User: The target is a CpXC domain-containing protein from a Chloroflexota bacterium, and the binder is an antibody Fv.

Target: MRRESTRVVCGFGHQFETSVYRSANVTRAPELRQAIVSGQFNLTICPVCANESYADVPFLYHDTETSLRVWVYPDRNRHAREEILAKIRRAAVIVNTVLPTDRSGPELIFGLDELRDLIA

Starting design: VH: EVQLVESGAEVKKPGASVKVSCKASGYTFTAYFLHWVRQAPGQRLEWMGWISPGAGKAKYSQKFQDRVTITRDTSASTAYMELSSLRSEDTAIYYCARLSAVYLVGGVYRITLDAAYWGQGTLVTVSS VL: QSALTQPASVSGSPGQSITISCTGTSSDIEDYDYLSWFQQHPGKAPKLMLYDVTKRASGVSSRFSGSKSGNTASLTISGLQAEDEADYYCSSYHFANTLVFGGGTKLTVL

This is the structural model for those sequences.
Amino acid sequence: MRRESTRVVCGFGHQFETSVYRSANVTRAPELRQAIVSGQFNLTICPVCANESYADVPFLYHDTETSLRVWVYPDRNRHAREEILAKIRRAAVIVNTVLPTDRSGPELIFGLDELRDLIA
Amino acid sequence: EVQLVESGAEVKKPGASVKVSCKASGYTFTAYFLHWVRQAPGQRLEWMGWISPGAGKAKYSQKFQDRVTITRDTSASTAYMELSSLRSEDTAIYYCARLSAVYLVGGVYRITLDAAYWGQGTLVTVSS
Amino acid sequence: QSALTQPASVSGSPGQSITISCTGTSSDIEDYDYLSWFQQHPGKAPKLMLYDVTKRASGVSSRFSGSKSGNTASLTISGLQAEDEADYYCSSYHFANTLVFGGGTKLTVL
């Protein structure tokens, strides 16, 4: 499981560097499932003003025990669902990843609330 | 020079509360997070929470969340940690510490952990 | 939930090298460079020795060095001296500015 460096802007305009997950394999790292459920996943704290916010970046949720492999995109991207799906499927071909025939659940959802409902 | 000076030792009965102070000097109090860390006799260091003195916001470890309150008085450059409903296992040395700094490079804020400053510690004894 | 595991004790003779390990989950060590080591003598507050896995704090002897591999960070002390006898703690600075400390390792110099 890997965090990636990214830049975020807090509610008071401070741009800061932080680490976020772009992928959550909850089979390998079950603590990430708990973080998603409890509202702690990709939570950032501004180092200047302590403003707390979710880093709303796309990430892959993967659980091999339930055969879930779900991309979670920001809710603001919902209007681009078909374009995002095409991108996801094109990228899967490039990295020699095939959609499993036993895959459960959706390929793409929007926002952490939908993810929490899915994995509850 | 950066100094963190804590209040004196306390003896308390079970069920009481204690409030430990930490007076900062030698730096801009509102510009750095302050942490509270305790250590029971012969035990590990245990993080309790932090405060951003500039914002007046605090975050607590899950273990202590229901019993700890961290506050500050910016005019006195002083942070406070109050622990309620004391038990004998709360007997420990309580430290305040400045463990990080923020710096700005190219319009982007970053943290560094290259220096740490600790108070001298406050022994709190809880006995029946 | 998240914990950093250290051996309870380590010993060595003056002039030797010793290594203290600190093992955590992938989210604690492998995925982060915000790992520090603290030295604590009896009755004293902790003193920062290393930060960012390998970097020495100001005034710390070059006999202290750090590394990581996978989920394990290591503190190595070369040329052991009597004053190195102390407790040593690793710590990880997690997302949302929370801290996790290891259980501590008592170093004895024989």
């Amino acid at each position: 499981m890997r965090r990636e460096s990214t830049r975020v802007v807090c509610g008071f305009g401070h741009q800061f560097e932080t680490s976020v997950y772009r992928s959550a394999n909850v089979t390998r790292a079950p603590e990430l499932r708990q973080a998603i459920v409890s509202g702690q996943f990709n939570l950032t704290i501004c180092p200047v003003c302590a403003n707390e916010s979710y880093a709303d970046v796309p990430f892959l949720y993967h659980d091999t025990e339930t055969s879930l492999r779900v991309w979670v995109y920001p809710d603001r991207n919902r209007h681009a669902r078909e374009e995002i799906l095409a991108k996801i499927r094109r990228a899967a071909v490039i990295v020699n990843t095939v959609l499993p025939t036993d895959r459960s659940g959706p390929e793409l959802i929007f926002g952490l609330d939908e993810l929490r409902d899915l994995i509850a | 020079e950066v100094q963190l000076v804590e209040s004196g030792a306390e003896v308390k009965k079970p069920g009481a509360s204690v409030k430990v102070s930490c007076k900062a000097s030698g730096y801009t109090f509102t510009a750095y997070f302050l942490h509270w860390v305790r250590q029971a006799p012969g035990q590990r260091l245990e993080w309790m929470g932090w405060i951003s003195p500039g914002a007046g916001k605090a975050k607590y470890s899950q273990k202590f969340q229901d019993r700890v309150t961290i506050t500050r008085d910016t005019s006195a450059s002083t942070a406070y940690m109050e622990l309620s409903s004391l038990r004998s296992e709360d007997t420990a040395i309580y430290y305040c510490a400045r463990l990080s700094a923020v710096y700005l490079v190219g319009g982007v804020y970053r943290i560094t952990l290259d220096a740490a400053y600790w108070g001298q510690g406050t022994l709190v004894t809880v006995s029946s | 939930q998240s914990a950093l595991t250290q051996p309870a004790s380590v010993s060595g003779s003056p002039g030797q090298s010793i290594t203290i390990s600190c093992t955590g989950t992938s989210s604690d060590i492998e995925d982060y460079d915000y790992l520090s080591w603290f030295q604590q003598h009896p009755g004293k507050a902790p003193k920062l020795m290393l930060y960012d896995v390998t970097k020495r704090a100001s005034g710390v002897s070059s006999r202290f060095s750090g590394s990581k591999s996978g989920n394990t960070a290591s503190l190595t002390i070369s040329g052991l001296q009597a004053e190195d006898e102390a407790d040593y703690y690793c710590s990880s600075y997690h997302f949302a500015n929370t801290l996790v400390f290891g259980g501590g390792t008592k170093l004895t110099v024989l």

How does this design sit on the target?

Advisor: The heavy chain covers the target's Ile45, Pro47 and Ala50, while its CDR3 loop pairs backbone to backbone with the target strand at Gln15 and Glu17. Light CDR1 meets a charged patch formed by the target's Arg3, Arg28 and Glu31. Numbering is sequential along each chain. All structures and binding outcomes here are computed, not measured.

User: One mutant has lysine in place of heavy Val108, glutamine in place of light Tyr32 and valine in place of light Phe95. Val108 lies against target Arg7 and Gln15 through Glu17, Tyr32 hydrogen-bonds to target Arg3, and Phe95 grazes target Arg3 and Gln40. Is binding preserved?

Advisor: Yes, predicted binding is essentially preserved, and the starting design remains the current lead. Lys108 gives up Phe16 and Glu17, and Gln32 loses the hydrogen bond, while Val95 rests on Arg3. New hydrogen bonds from light Ser26 and Asp31 may compensate.

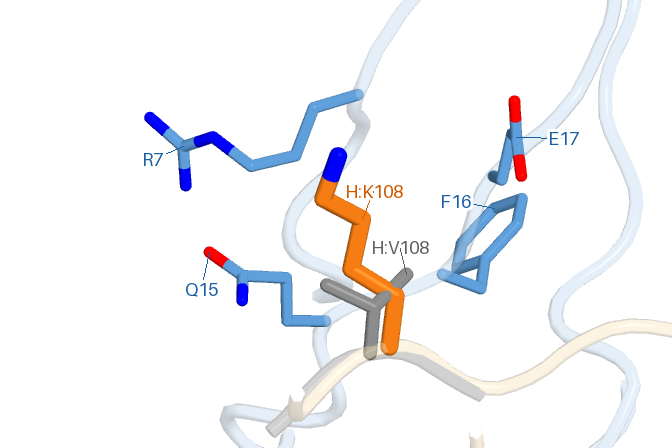
Lysine (orange) in place of heavy Val108 (gray), with target Arg7, Gln15, Phe16 and Glu17 (blue). The close-ups each come from a single predicted structure, whose polar contacts are dashed; the text follows the consensus of the predictions, so the two can differ.

User: Take histidine in place of heavy Ser52, leucine in place of heavy Ser100 and alanine in place of heavy Asp114. Only Ser52 reaches the target, brushing Val48 and Ala50. Does binding improve on the current lead?

Advisor: Yes, predicted binding improves, and this becomes the current lead. His52 hydrogen-bonds to the Val48 backbone and sits against Ala50. Light Asp31 and Asp33 gain bonds to the target's N-terminus, though light Tyr32 loses its bond to Arg3. Histidine plausibly spans a gap that serine cannot, but the three changes share the credit.

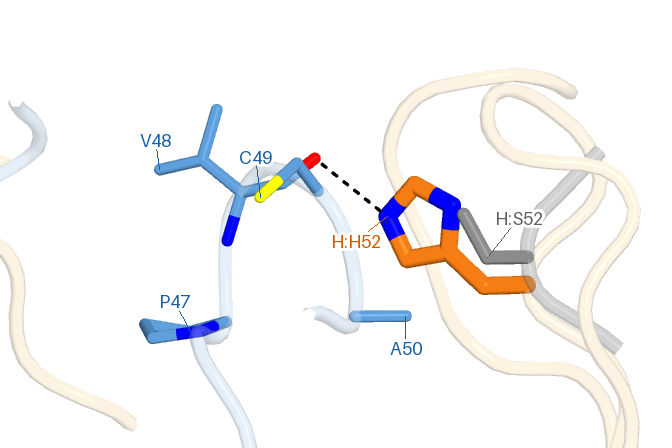
Histidine in place of heavy Ser52, with target Pro47 through Ala50.

User: Heavy Lys59 forms a salt bridge with target Glu52, and light Phe95 now nestles among target residues including Tyr21, Leu32 and Phe41. Does proline in place of each make the binder less effective?

Advisor: Yes, it is predicted to be far less effective, so both are dropped. The salt bridge disappears, Pro95 touches target Ser19 instead, and heavy Tyr109 loses its backbone pairing with target Glu17. Besides removing those side chains, proline may distort the binder's backbone.

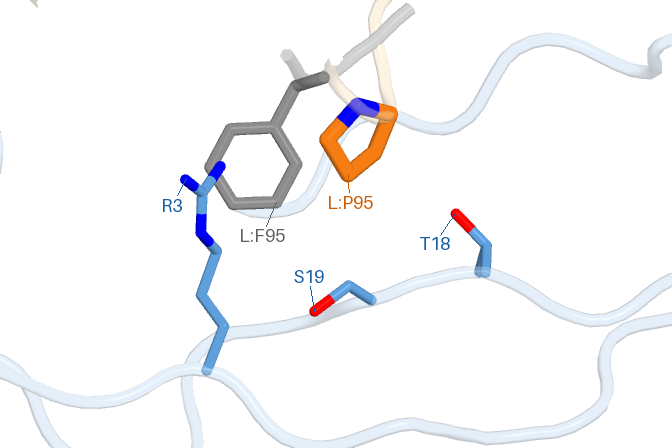
Proline in place of light Phe95, with target Arg3, Thr18 and Ser19, and the old binder overlaid on the new pose.

User: Light Tyr32 still leans on target Arg3. Is binding preserved with histidine in its place?

Advisor: It is preserved and improved in the prediction, making this the current lead. His32 only skims target Arg2 and Arg3, and light Phe95 loses some packing. The contacts do not explain the gain.

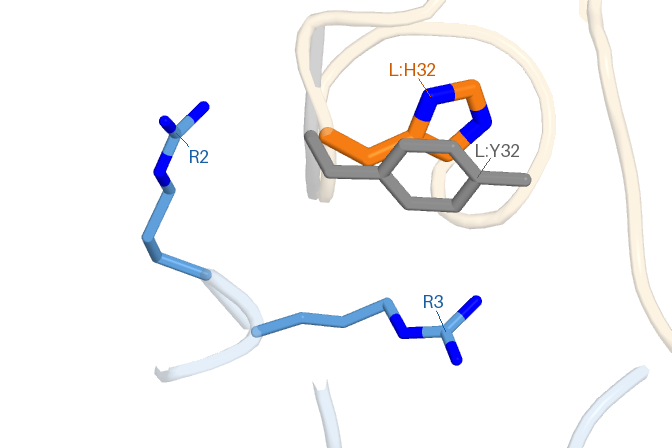
Histidine in place of light Tyr32, with target Arg2 and Arg3.

User: Heavy Ile111 rests on target Pro47. Does leucine in its place improve on the current lead?

Advisor: No, predicted binding is on a par, and isoleucine stays. Leucine also meets Pro47, suggesting that either hydrophobic shape suits the ring.

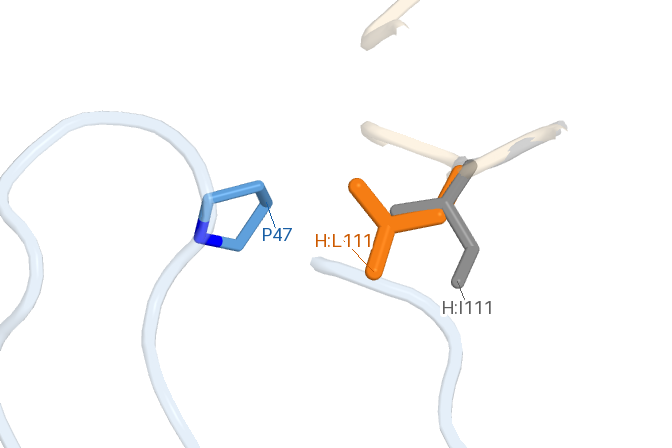
Leucine in place of heavy Ile111, with target Pro47.

User: Light Tyr93 has no lasting contact with the target. Does glycine in its place weaken the binder?

Advisor: No, it is modelled as about equally effective, and the current lead stands. Glycine makes no contact either, which may be why losing the ring costs so little.

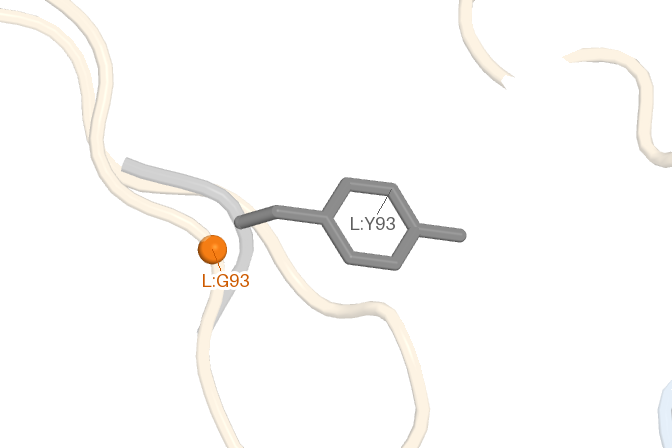
Glycine in place of light Tyr93, with no target residue close enough to draw.

User: Consider glycine in place of heavy Phe33 and leucine in place of heavy Gly107. Phe33 covers target Ile45, Pro47 and Ala50, while Gly107 just reaches target Gln15. Is binding preserved?

Advisor: No, predicted binding is reduced, and the mutant is set aside. Gly33 loses those contacts, and heavy Trp50 also lets go of Ile45 and Ala50. Leu107 still only grazes Gln15. Uncovering the hydrophobic patch is the likelier cause, although neither change is isolated.

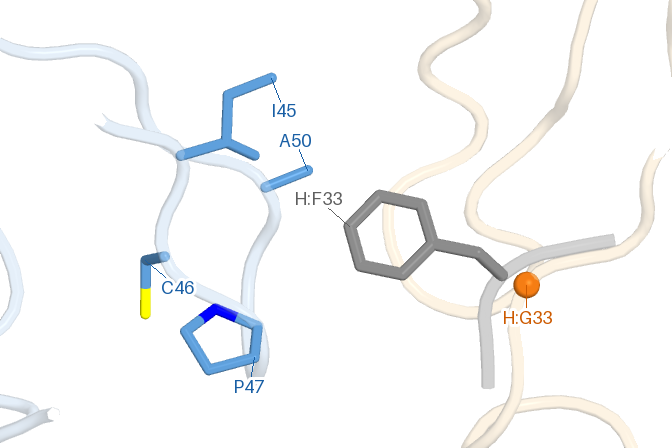
Glycine in place of heavy Phe33, with target Ile45, Cys46, Pro47 and Ala50.

User: Light Asn97 lies against target Ile45. Does leucine in its place give better binding than the current lead?

Advisor: No, computed binding is about level, so asparagine stays. Leucine keeps the Ile45 contact. Light Ala96 gains a backbone hydrogen bond with target Leu43, while heavy Phe33 slips off target Ala50, so gains and losses may cancel.

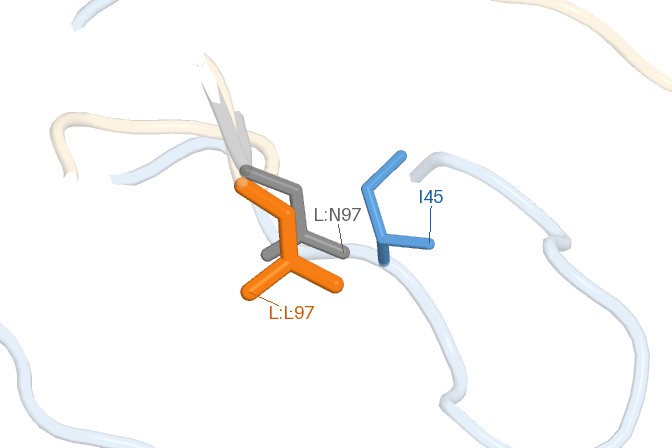
Leucine in place of light Asn97, with target Ile45.

User: Light Ser27 hydrogen-bonds to target Glu31 through both backbone and side chain. Does glycine in its place make the binder less effective?

Advisor: Yes, it is predicted to be less effective, and serine stays. Gly27 no longer holds Glu31, and light Thr25 and Ser26 lose their bonds to it too. The hydroxyl probably helps arrange this whole stretch around the carboxylate.

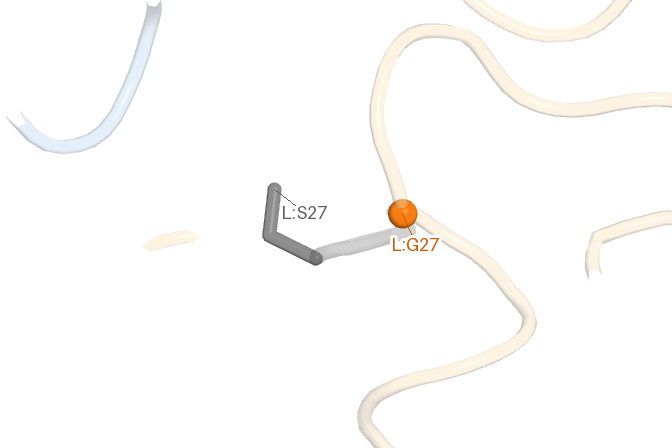
Glycine in place of light Ser27, with the old binder overlaid on the new pose and no target residue close enough to draw.

User: Now take histidine in place of that same Ser27, serine in place of light Asp33 and valine in place of light Phe95. Asp33 forms a salt bridge with target Arg2, and Phe95 touches target Tyr21 and Ala35. Does binding hold up?

Advisor: No, modelled binding is reduced, and none is kept. His27 bonds to Tyr21 and touches Glu31 without hydrogen-bonding to it. The Arg2 bridge goes, and Val95 makes only glancing contacts. Since Val95 appeared earlier in a neutral mutant, the lost polar bonds seem the likelier cause.

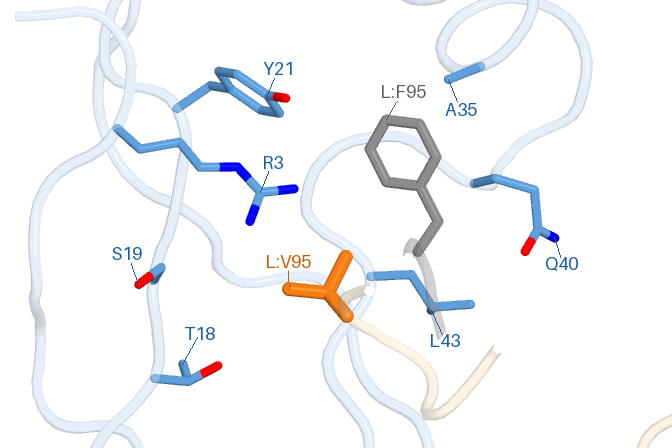
Valine in place of light Phe95, with target residues including Arg3, Ser19, Tyr21 and Ala35.

User: What about arginine in place of light Ser26, whose backbone bonds to target Glu31, with leucine in place of light Asn97, beside target Ile45? Is that an improvement on the current lead?

Advisor: No, expected binding is comparable, and neither carries forward. Leu97 again meets Ile45. Arg26 keeps the backbone bond and reaches target Met1, Arg28 and Ala29, but light Glu30 loses its salt bridge with Arg28. Repulsion between the arginines may offset the added packing.

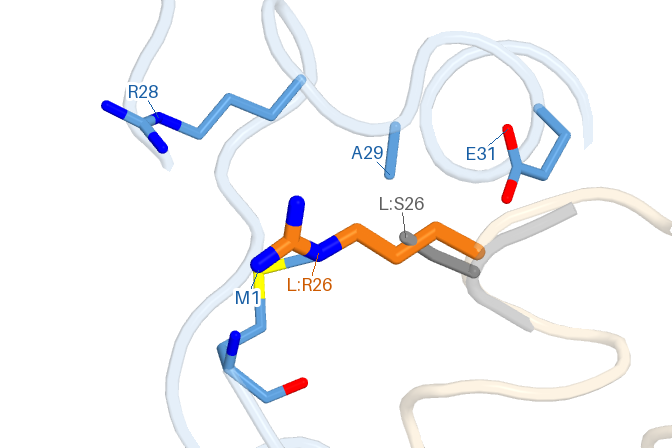
Arginine in place of light Ser26, with target Met1, Arg28, Ala29 and Glu31.

User: Another mutant has glutamate in place of light Asp28, which stays clear of the target, and glycine in place of light Ala96, which touches target Ile45. Is it less effective?

Advisor: No, it is predicted to be more effective and becomes the current lead. Glu28 also stays clear, Gly96 brushes target Gln40 and Ile45, and light Ser26 gains a hydrogen bond to the target's Met1 backbone. The loops may settle more favorably, but the direct contacts explain little.

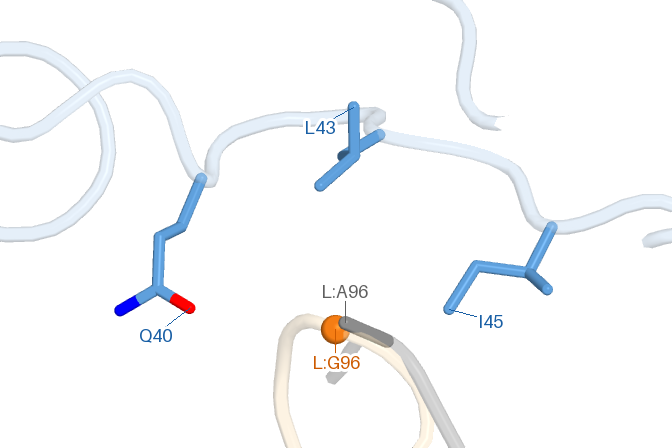
Glycine in place of light Ala96, with target Gln40, Leu43 and Ile45.

User: Consider asparagine in place of heavy Gly107, threonine in place of heavy Val108 and lysine in place of light Asp31. Gly107 skims target Gln15, and Val108 lies along that strand. Asp31 hydrogen-bonds to target Tyr21 and the backbone of Met1 and Arg3. Is binding preserved?

Advisor: No, predicted binding is greatly reduced, and the current lead stands. Asn107 and Thr108 both hydrogen-bond to Gln15, but Lys31 loses the aspartate's bonds and brings positive charge near target Arg2. That reversal probably hurts, though the heavy changes may contribute.

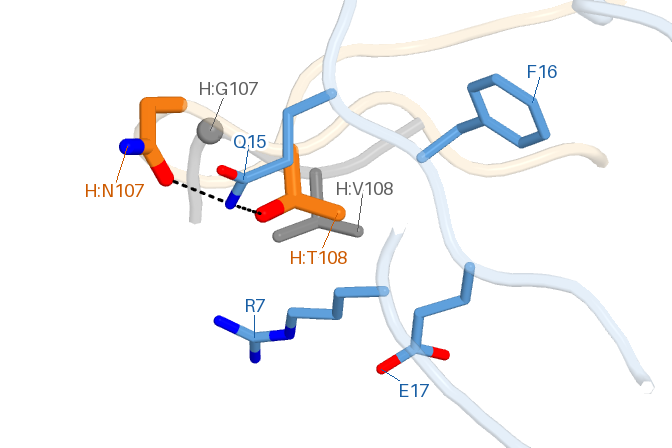
Threonine in place of heavy Val108 and asparagine in place of heavy Gly107, with target Arg7 and Gln15 through Glu17.

User: With glutamine alone in place of light Asp31, the partner of target Met1, Arg3 and Tyr21, does binding improve on the current lead?

Advisor: No, predicted binding declines sharply, so aspartate stays. Glutamine keeps the packing and the backbone pairing with Arg3, but loses the hydrogen bonds to Met1 and Tyr21. This single change suggests that the site needs a short, negatively charged side chain.

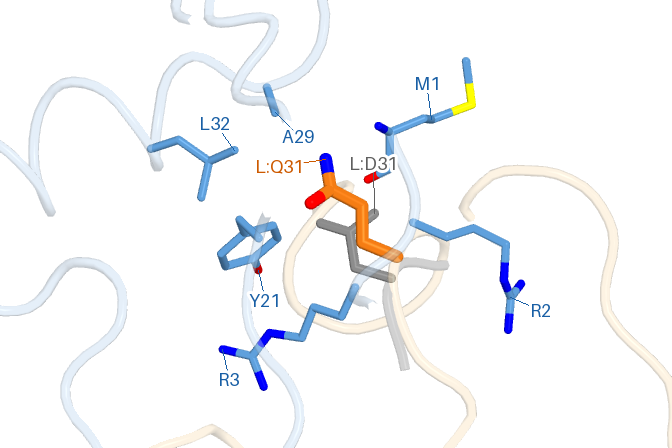
Glutamine in place of light Asp31, with target residues including Met1, Arg2, Arg3 and Tyr21.

User: Heavy Lys57 bonds to the target's Ala50 backbone and forms a salt bridge with Glu52. Does arginine in its place weaken the binder?

Advisor: No, it is computed to be about as effective, and lysine stays. Arginine keeps the Ala50 bond but loses Glu52. Heavy Lys59 also pairs with that glutamate, which may soften the loss.

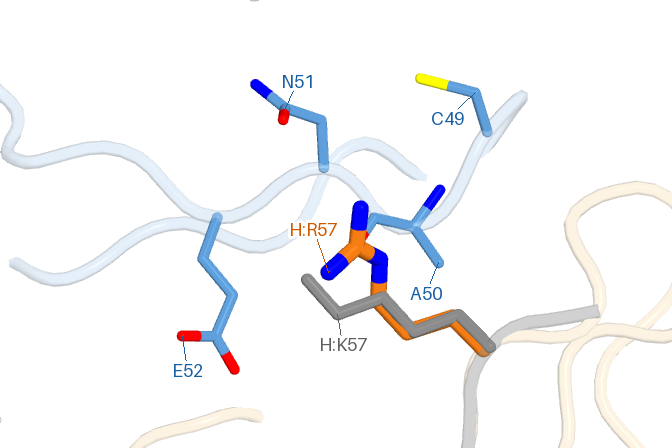
Arginine in place of heavy Lys57, with target Cys49 through Glu52.

User: Take valine in place of heavy Ile111, on target Pro47, and glutamate in place of light Asp31, bonded to target Met1, Arg3 and Tyr21. Is binding preserved?

Advisor: No, modelled binding is reduced, and both are dropped. Val111 still meets Pro47. Glu31 keeps the charge and the bonds to Arg3 and Tyr21, but loses the one to Met1. Its extra length may fit poorly, though valine could share the blame.

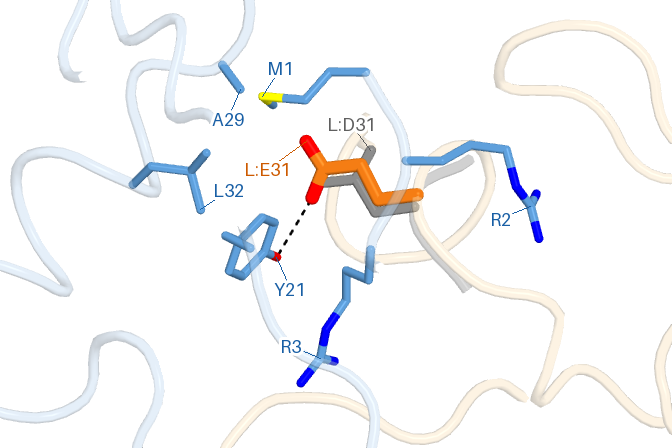
Glutamate in place of light Asp31, with target residues including Met1, Arg2, Arg3 and Tyr21.

User: What of proline in place of heavy Val105, aspartate in place of light Tyr34 and glycine in place of light His94? None of the originals consistently touches the target. Does binding improve on the current lead?

Advisor: No, predicted binding declines, and none is kept. Pro105 grazes target Arg7, and the others stay clear. Among several shifts, heavy Val102 leaves target Pro47 and heavy Val108 leaves target Gln15, suggesting an indirect effect through loop shape.

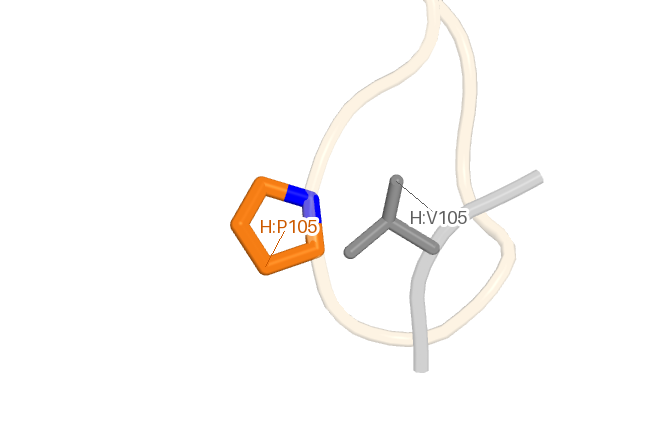
Proline in place of heavy Val105, with no target residue close enough to draw.

User: Which design comes out best overall?

Advisor: The one carrying heavy His52, Leu100 and Ala114 with light Glu28, His32 and Gly96. Its predicted binding is far better than the starting design's, and its interface is modelled with confidence.

Final design: VH: EVQLVESGAEVKKPGASVKVSCKASGYTFTAYFLHWVRQAPGQRLEWMGWIHPGAGKAKYSQKFQDRVTITRDTSASTAYMELSSLRSEDTAIYYCARLLAVYLVGGVYRITLAAAYWGQGTLVTVSS VL: QSALTQPASVSGSPGQSITISCTGTSSEIEDHDYLSWFQQHPGKAPKLMLYDVTKRASGVSSRFSGSKSGNTASLTISGLQAEDEADYYCSSYHFGNTLVFGGGTKLTVL

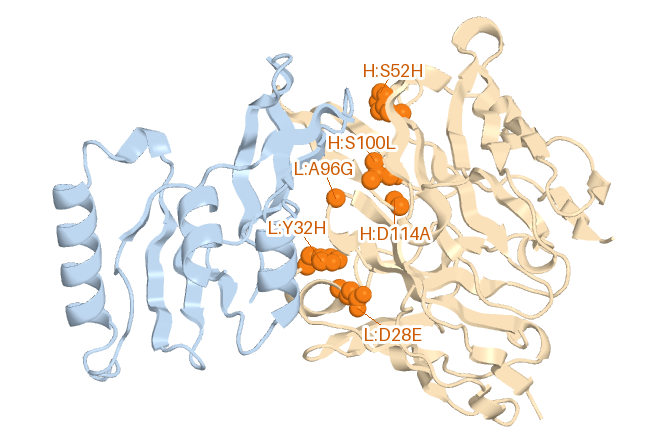
The final complex, with the target pale blue, the binder pale orange and the changed side chains as orange spheres.

User: What does this target want from a binder?

Advisor: The predictions favor short polar side chains in light CDR1: aspartate at 31 for the target's N-terminus and Tyr21, and serine at 27 for its Glu31. Histidine is preferred to tyrosine at light 32. Light Glu30 and Asp33 pair with target arginines, and light Phe95 supplies aromatic packing.

On the heavy side, they favor aromatic Phe33 and Trp50 over the target's Ile45 to Ala50 stretch, with His52 bonding to its backbone, though this evidence comes from contacts and combined changes. Heavy 111 takes isoleucine or leucine against target Pro47, basic residues suit heavy 57 and 59, and heavy Val108 and Tyr109 line the target strand.

They argue against lengthening, neutralizing or reversing the charge of light Asp31, and against removing the hydroxyl of light Ser27. With less certainty about the individual changes, they also disfavor stripping the ring from heavy Phe33 and placing prolines at heavy 59 and light 95.